Interviewer: The target is Prp, a ribosomal processing cysteine protease from Brachyspira: MASLVYIVYNSDSIMKCITVEGHAGIKKSGEGYEVCIALSILAQAMYKALIHTVGKKFLKYKTDDGLLSLELINIDKLDADKKKEYELVSNGYLIGIKSLIKEYPDFIKYKEEYKNGT

The starting binder is a nanobody: EVQLQASGGGLVQPGGSLRLSCAASGIDFPDSEMSWYRQAPGKQREVVATILNPRLAEYQDSVEGRFTISRDMAKNTVYLQMNSLKPEDTAVYFCNAQDYSNGVKDYWGQGTQVTVSS

What is the site?

Designer: A helical stretch of the target from Glu87 to Pro105, neighbouring strands carrying Tyr9, Tyr110, Glu112 and Tyr114, and a loop from Asp12 to Ile14. Numbering is sequential along each chain, with no antibody scheme, and mutations are always the binder's. Every structure and binding effect we discuss is a computational prediction, not a measurement.

Interviewer: The starting design is our reference. Would Leu52→Asp in CDR2, with Tyr100→Trp and Ser101→Asp in CDR3, make it better?

Designer: Probably not; it looks worse. The mutations add negative charge and a larger ring, but neither design docks convincingly, so contacts can't explain the difference.

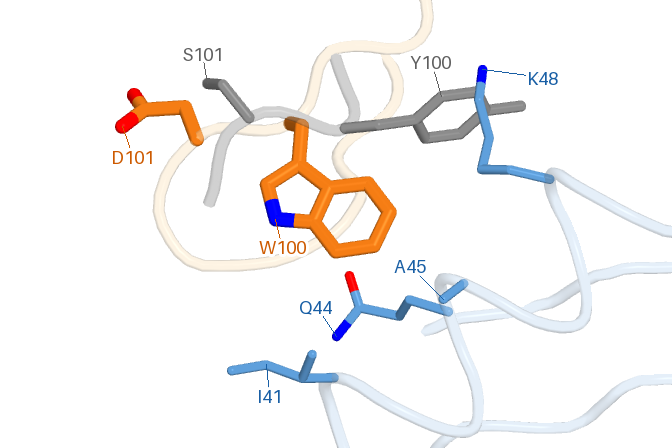
Tyr100→Trp and Ser101→Asp near target Ile41, Gln44 and Lys48, with the old binder overlaid on the new pose; old side chains are gray, new ones orange and target residues blue. Each close-up shows one of several predicted models, with close polar atoms joined by dashes; the text counts only contacts that most of the models share.

Interviewer: Do Leu52→Ile and Ser101→Ala compromise binding?

Designer: Yes, predicted binding is weaker. Moving a branch point and removing a hydroxyl leave the binder still without a reliable pose.

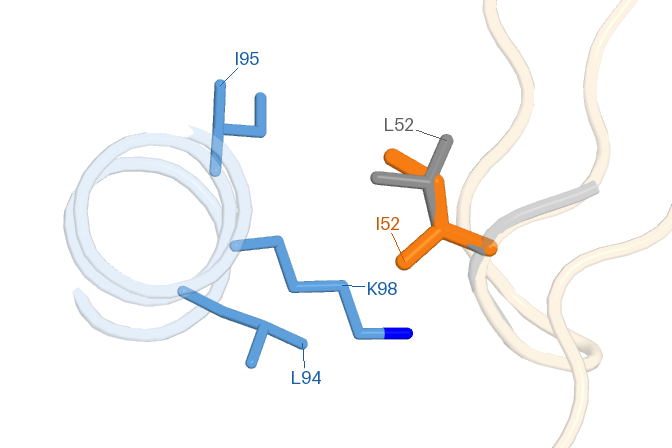
Leu52→Ile beside target Leu94, Ile95 and Lys98.

Interviewer: True or false: Asp31→Lys in CDR1, with Leu52→Asn, strengthens binding.

Designer: False; it is predicted to weaken. One reverses a charge and the other makes a greasy position polar, but no trustworthy interface emerges.

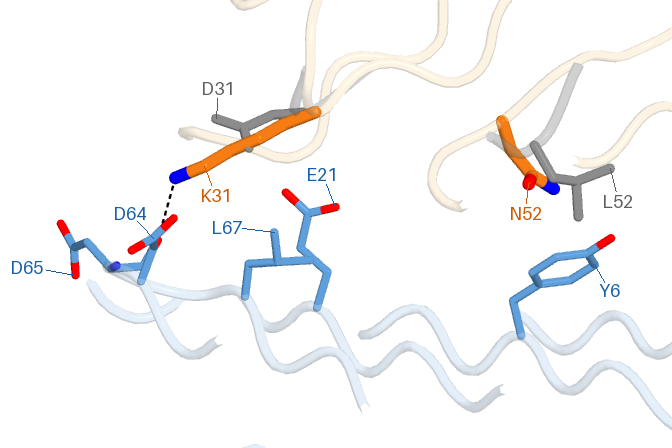
Asp31→Lys and Leu52→Asn near target Tyr6, Glu21 and Asp64, with the old binder overlaid on the new pose.

Interviewer: Do Pro54→Ser and Glu58→Asp in CDR2, with Tyr100→Leu and Val104→Leu in CDR3, reduce the binder's hold?

Designer: Yes, the modelled hold is reduced. Its placement remains uncertain, so I can't give a structural reason.

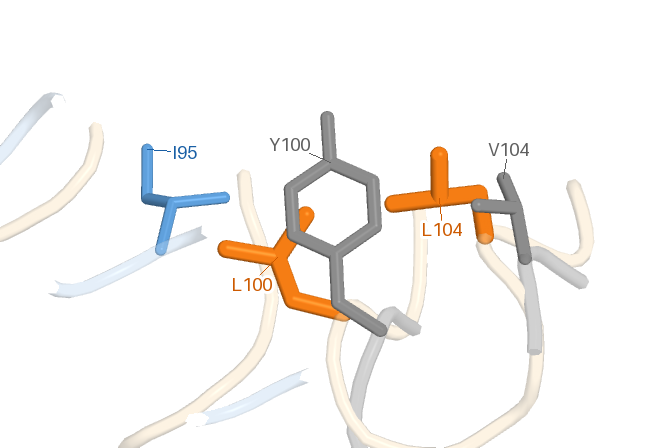
Tyr100→Leu and Val104→Leu near target Ile95, with the old binder overlaid on the new pose.

Interviewer: Claim: Leu52→Ile with Tyr100→Leu beats the reference. Agree or disagree?

Designer: Agree, it is predicted to bind far better, and a credible pose appears. Ile52 hydrogen-bonds through its backbone to target Lys98, while Leu100 rests against target Lys98, Lys102 and Tyr110. Lysine's long carbon stem is plausibly a good surface for leucine. Each mutation appeared earlier in a weaker design, so the combination seems to matter. This becomes the reference.

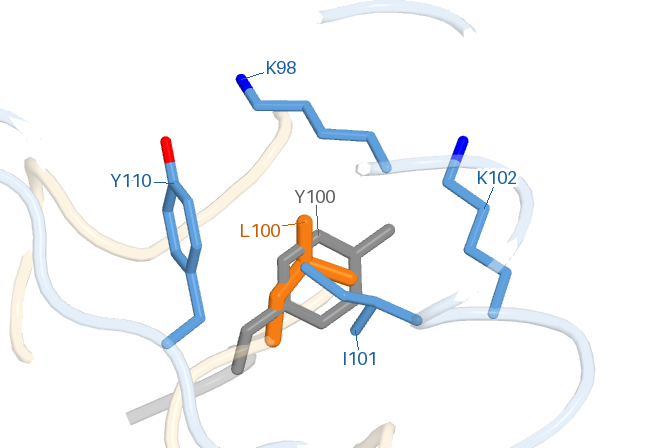
Tyr100→Leu among target Lys98, Ile101, Lys102 and Tyr110.

Interviewer: Is it a worse binder after Leu100→Gln and Val104→Tyr?

Designer: Yes, much worse in the prediction, with no dependable pose. Leu100's packing surface turns polar, and Val104, which lay against target Pro105, becomes a bulky ring. Either could be responsible.

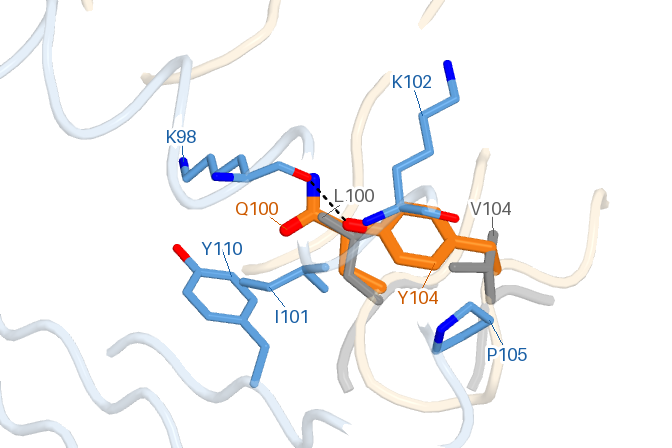
Leu100→Gln and Val104→Tyr near target Lys98, Lys102, Pro105 and Tyr110.

Interviewer: Would Pro30→Asn in CDR1, with Val104→Tyr, make the binder better?

Designer: Probably not; it looks far worse and no longer docks clearly. Pro30 touched target Glu112 and may have stiffened its loop. The tyrosine is a shared suspect with the previous design, but it hasn't been tried alone.

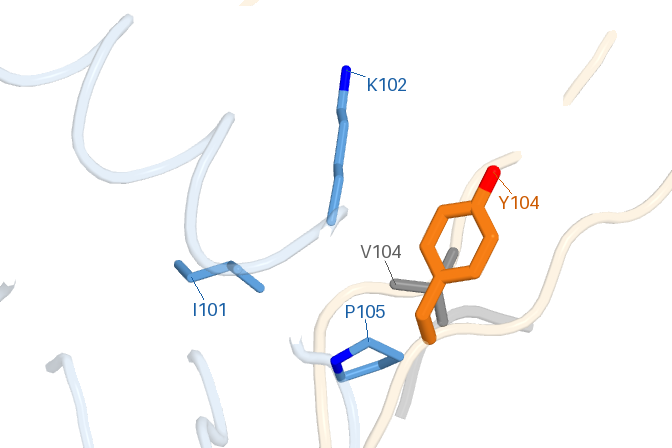
Val104→Tyr beside target Ile101, Lys102 and Pro105.

Interviewer: Do Pro30→Leu, Asp31→Thr, Ile52→Val and, in CDR2, Arg55→Tyr compromise binding?

Designer: Yes, severely, by prediction, and the pose dissolves. In the reference, Asp31 forms a salt bridge with target Lys111 and a hydrogen bond to the Glu112 backbone. Arg55 lies against target Ser13 and pairs with Glu87. Neutral replacements can keep neither salt bridge, though positions 30 and 52 may contribute too.

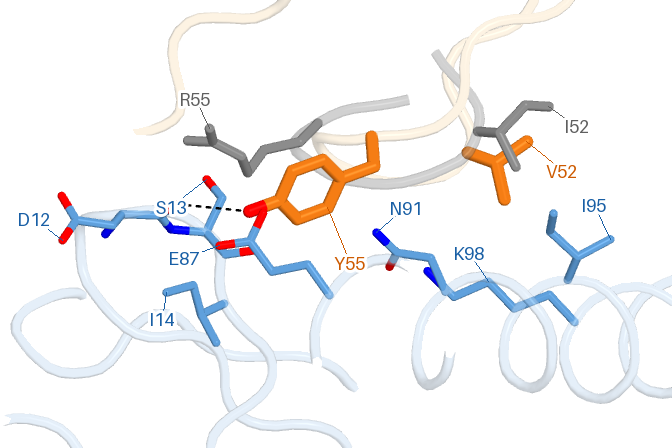
Arg55→Tyr and Ile52→Val near target Ser13, Glu87, Ile95 and Lys98.

Interviewer: True or false: Asp31→Arg, Ile52→Trp and, in CDR3, Gly103→Met strengthen binding.

Designer: False; computed binding drops sharply, leaving no settled pose. Arginine could repel target Lys111, tryptophan could crowd the helix at Lys98, and methionine adds bulk where glycine just grazed target Pro105. I can't separate those effects.

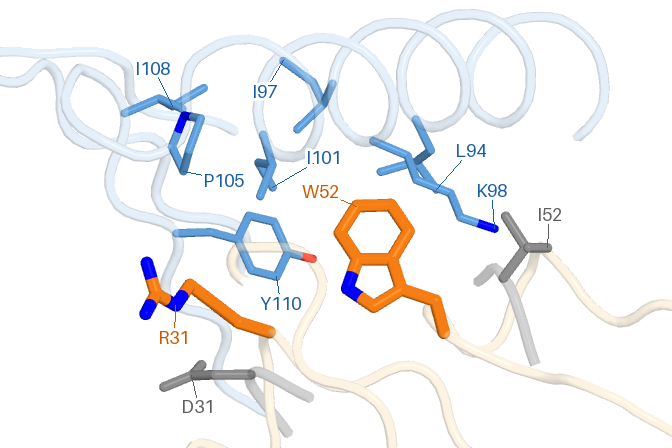
Ile52→Trp and Asp31→Arg near target Leu94, Lys98, Ile101 and Tyr110.

Interviewer: Do Asp28→Glu in CDR1, Asp31→Val and Arg55→Lys loosen the hold?

Designer: No, the predicted hold becomes firmer. Position 28 has no stable contact before or after. Val31 gives up the Lys111 salt bridge and only brushes target Glu112, so that bridge appears dispensable. Lys55 keeps the pairing with target Glu87 and adds a hydrogen bond to the Asp12 backbone.

Elsewhere, the binder's Ile52 settles against target Leu94 and Lys98, and its Glu33 meets Lys98 too. Its Asn53 loses a hydrogen bond to Lys98, while Pro54 and Leu100 leave target Tyr9 and Tyr110, respectively. No single mutation can claim the gain, and all three carry forward in the new reference.

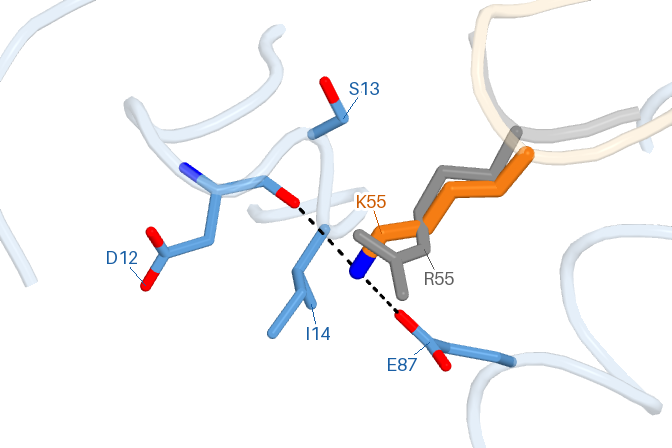
Arg55→Lys beside target Asp12, Ser13, Ile14 and Glu87.

Interviewer: Claim: Ser32→Asn in CDR1, with Val104→Tyr, improves on the reference. Agree or disagree?

Designer: Disagree; it is predicted to bind worse. Asn32 keeps serine's backbone hydrogen bond to target Lys98, reaches Tyr110 and hydrogen-bonds to Glu112. Tyr104 leans on target Lys102, as valine did, and the binder's Glu33 gains a salt bridge to Lys98. Those contacts don't explain the decline, although every design with Tyr104 has lost ground.

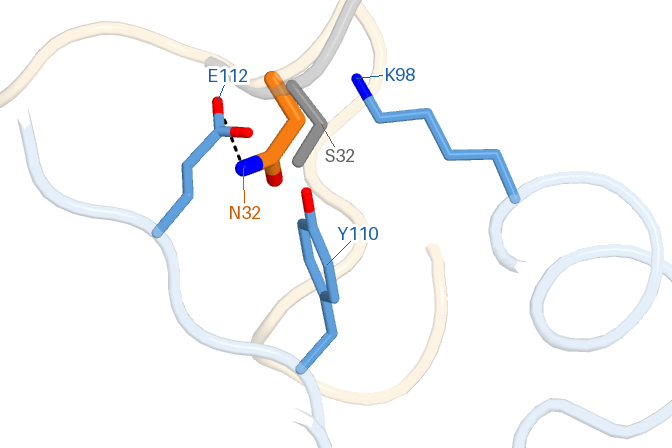
Ser32→Asn near target Lys98, Tyr110 and Glu112.

Interviewer: Is the binder worse after Ile52→Arg, Lys55→Phe and Gly103→Val?

Designer: Yes, far worse in the model, and its placement becomes unreliable. Arg52 would bring positive charge toward target Lys98, where isoleucine packed. Phe55 cannot pair with target Glu87, and Val103 replaces a flexible glycine near target Pro105. Any of these might contribute.

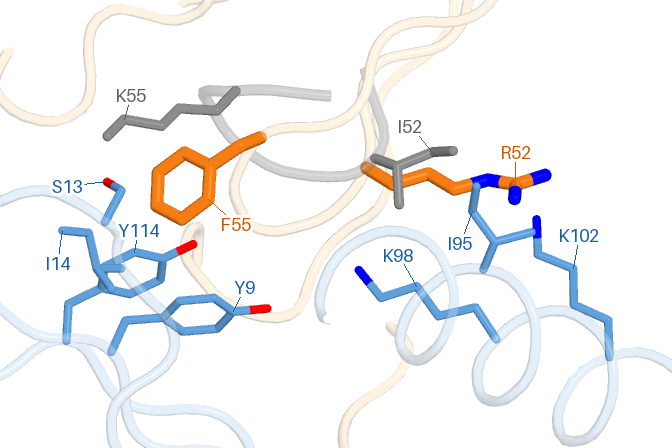
Lys55→Phe and Ile52→Arg near target Ser13, Ile95 and Lys98, with the variant overlaid on the reference pose.

Interviewer: Would Val31→Gly, Ser32→Asp and Ser101→Thr make the binder better?

Designer: Probably not; it looks worse. Gly31 still skims target Glu112, and Thr101 preserves the backbone-to-backbone hydrogen bond with target Tyr110. Asp32 keeps its backbone bond to Lys98 and gains contact with Tyr110, but puts a negative charge near Glu112. That repulsion is my likeliest explanation.

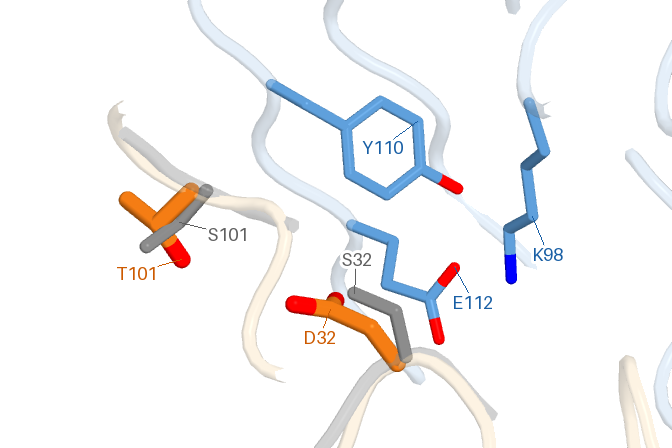
Ser32→Asp and Ser101→Thr near target Lys98, Tyr110 and Glu112.

Interviewer: Do Ile52→Glu and Asn53→Arg in CDR2, with Gln98→Asn and Ser101→Glu in CDR3, compromise binding?

Designer: Yes, the predicted loss is large. Glu52 gains a salt bridge to target Lys98 but loses the backbone bond and the Leu94 contact. Asn53 sat against Leu94; arginine instead hydrogen-bonds to target Tyr9, Ser13 and Asn91, but brings its charge close to Lys98.

The binder's shorter Asn98 loses glutamine's hydrogen bond to target Lys102. Glu101 reaches the target's Glu112 backbone but gives up the backbone pairing with Tyr110. The new polar contacts apparently don't repay what is displaced.

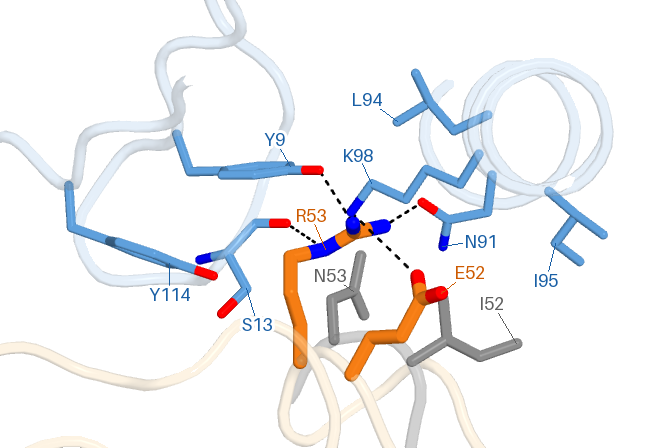
Asn53→Arg and Ile52→Glu among target Tyr9, Ser13, Asn91, Leu94 and Lys98.

Interviewer: True or false: Ser32→Ile, Asn53→Leu and Gly103→Asn strengthen binding.

Designer: False; it is expected to get much weaker. Ile32 trades the backbone bond to target Lys98 for packing on Lys98, Ile101 and Lys102. Leu53 spreads from target Leu94 onto Asn91, Ile95 and Lys98, while Asn103 only grazes target Asp106. Meanwhile the binder's Glu33 and Ile52 lose their packing on the helix, so the new greasy side chains may be displacing useful neighbours.

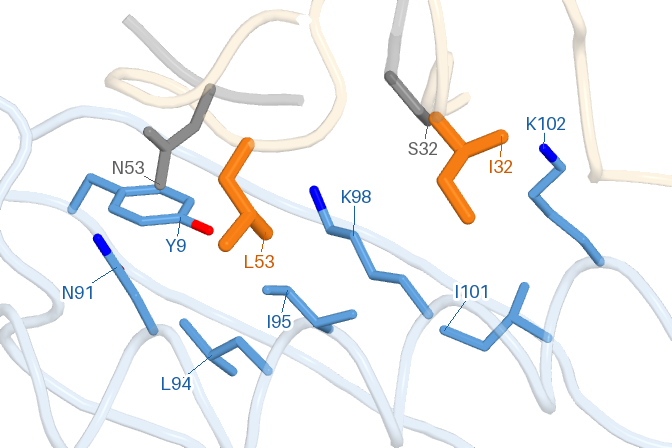
Asn53→Leu and Ser32→Ile along target Asn91, Leu94, Ile95, Lys98 and Ile101.

Interviewer: Do Asn53→His and Leu56→Phe in CDR2, with Leu100→Pro and Gly103→Ala, reduce the hold?

Designer: Yes, the computed hold is greatly reduced, and no clear pose survives. Rings replace Asn53, against target Leu94, and Leu56, against target Asn91 and Ile95, perhaps fitting the helix poorly. Proline and alanine also restrict the CDR3 backbone, which could disturb its approach to target Lys98 and Lys102.

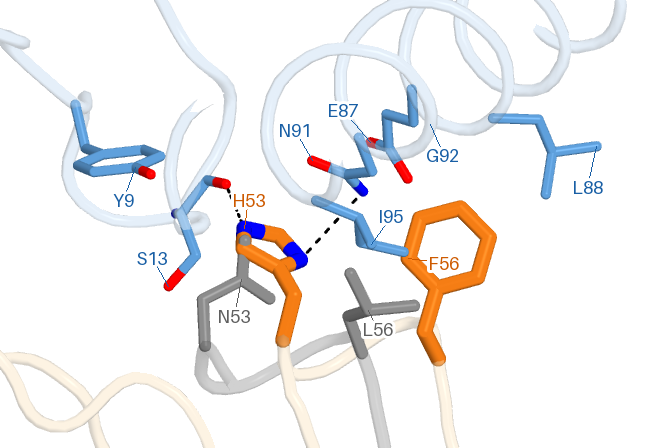
Asn53→His and Leu56→Phe near target Tyr9, Glu87, Asn91 and Ile95.

Interviewer: Claim: Ser32→Asn, Ile52→Leu, Lys55→Arg and Leu100→Gln together beat the reference. Agree or disagree?

Designer: Agree, the design is predicted to bind better and becomes the reference. Asn32 exchanges the backbone bond to target Lys98 for contact with Tyr110 and Glu112. Leu52 keeps only the packing on Lys98. Arg55 retains the salt bridge to target Glu87, dropping the Asp12 bond but touching Ile14. Gln100 leaves target Lys102, lies against Lys98 and Ile101, and hydrogen-bonds to Lys98; its amide seems suited to a lysine's charged tip.

The binder's Glu33 now forms a salt bridge with Lys98, and Val104 meets target Ile101 and Pro105. The credit is shared, but Asn32 and Gln100 each fared poorly earlier alongside Tyr104, which strengthens my suspicion of that tyrosine.

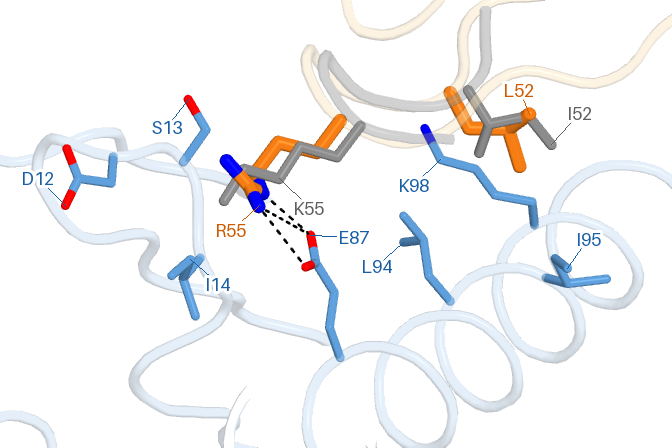
Lys55→Arg and Ile52→Leu near target Ser13, Ile14, Glu87 and Lys98.

Interviewer: Is the binder worse after Leu52→Ala and Leu56→His?

Designer: Yes, it is predicted to bind far worse, without a convincing pose. Alanine probably can't reach target Lys98 as leucine did, and histidine is a polar ring where leucine covered target Asn91 and Ile95. Both hydrophobic contacts change together, so I can't rank them.

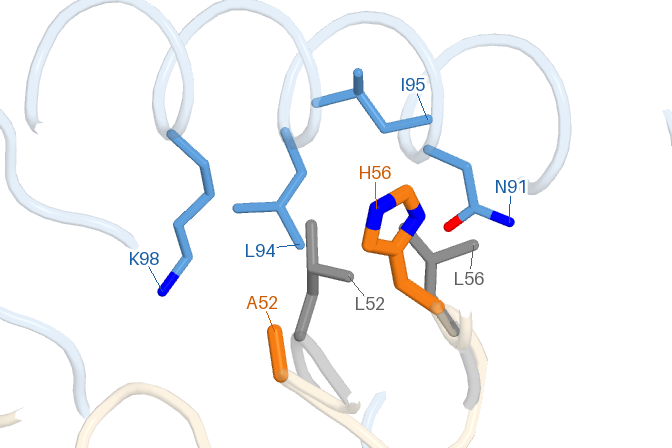
Leu56→His and Leu52→Ala near target Asn91, Ile95 and Lys98, with the variant overlaid on the reference pose.

Interviewer: Which design is best overall?

Designer: The one carrying Asp28→Glu, Asp31→Val, Ser32→Asn and Tyr100→Gln relative to the start, with Leu52 and Arg55 restored. It has a confidently modelled interface and far better predicted binding than the starting design: EVQLQASGGGLVQPGGSLRLSCAASGIEFPVNEMSWYRQAPGKQREVVATILNPRLAEYQDSVEGRFTISRDMAKNTVYLQMNSLKPEDTAVYFCNAQDQSNGVKDYWGQGTQVTVSS

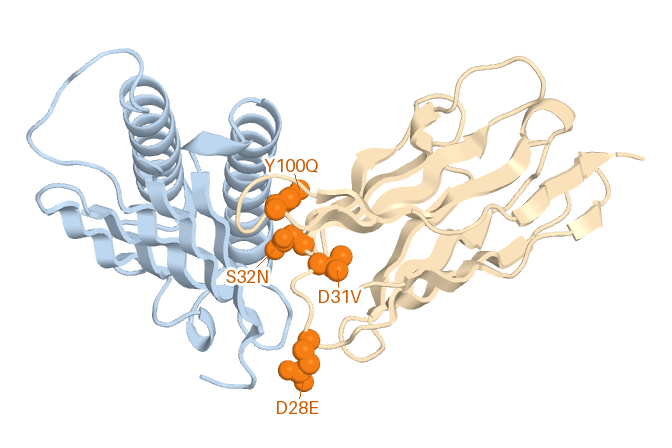
The final complex, with the target pale blue, the binder pale orange and side chains that differ from the start as orange spheres.

Interviewer: What does this target want from a binder?

Designer: The predictions favor surrounding target Lys98 with leucine or isoleucine at binder position 52, glutamine or leucine at 100, and Glu33, which pairs with both Lys98 and Lys102. They favor arginine or lysine at 55 for target Glu87, Leu56 against Asn91 and Ile95, and compact Val104 against Ile101 and Pro105.

On the target's strands, they favor neutral Asn32 beside Tyr110 and Glu112, Asn53 hydrogen-bonding to Tyr9, and Ser101 pairing backbones with Tyr110. The binder's Pro54 and framework Met73 cover target Tyr114.

They disfavor negative charge near target Glu112, positive charge near Lys98, rings at binder positions 52, 53, 55, 56 or 104, and replacing Gly103. Every mutation came with others, so these preferences are inferences, and extra contacts alone do not reliably bring better predicted binding.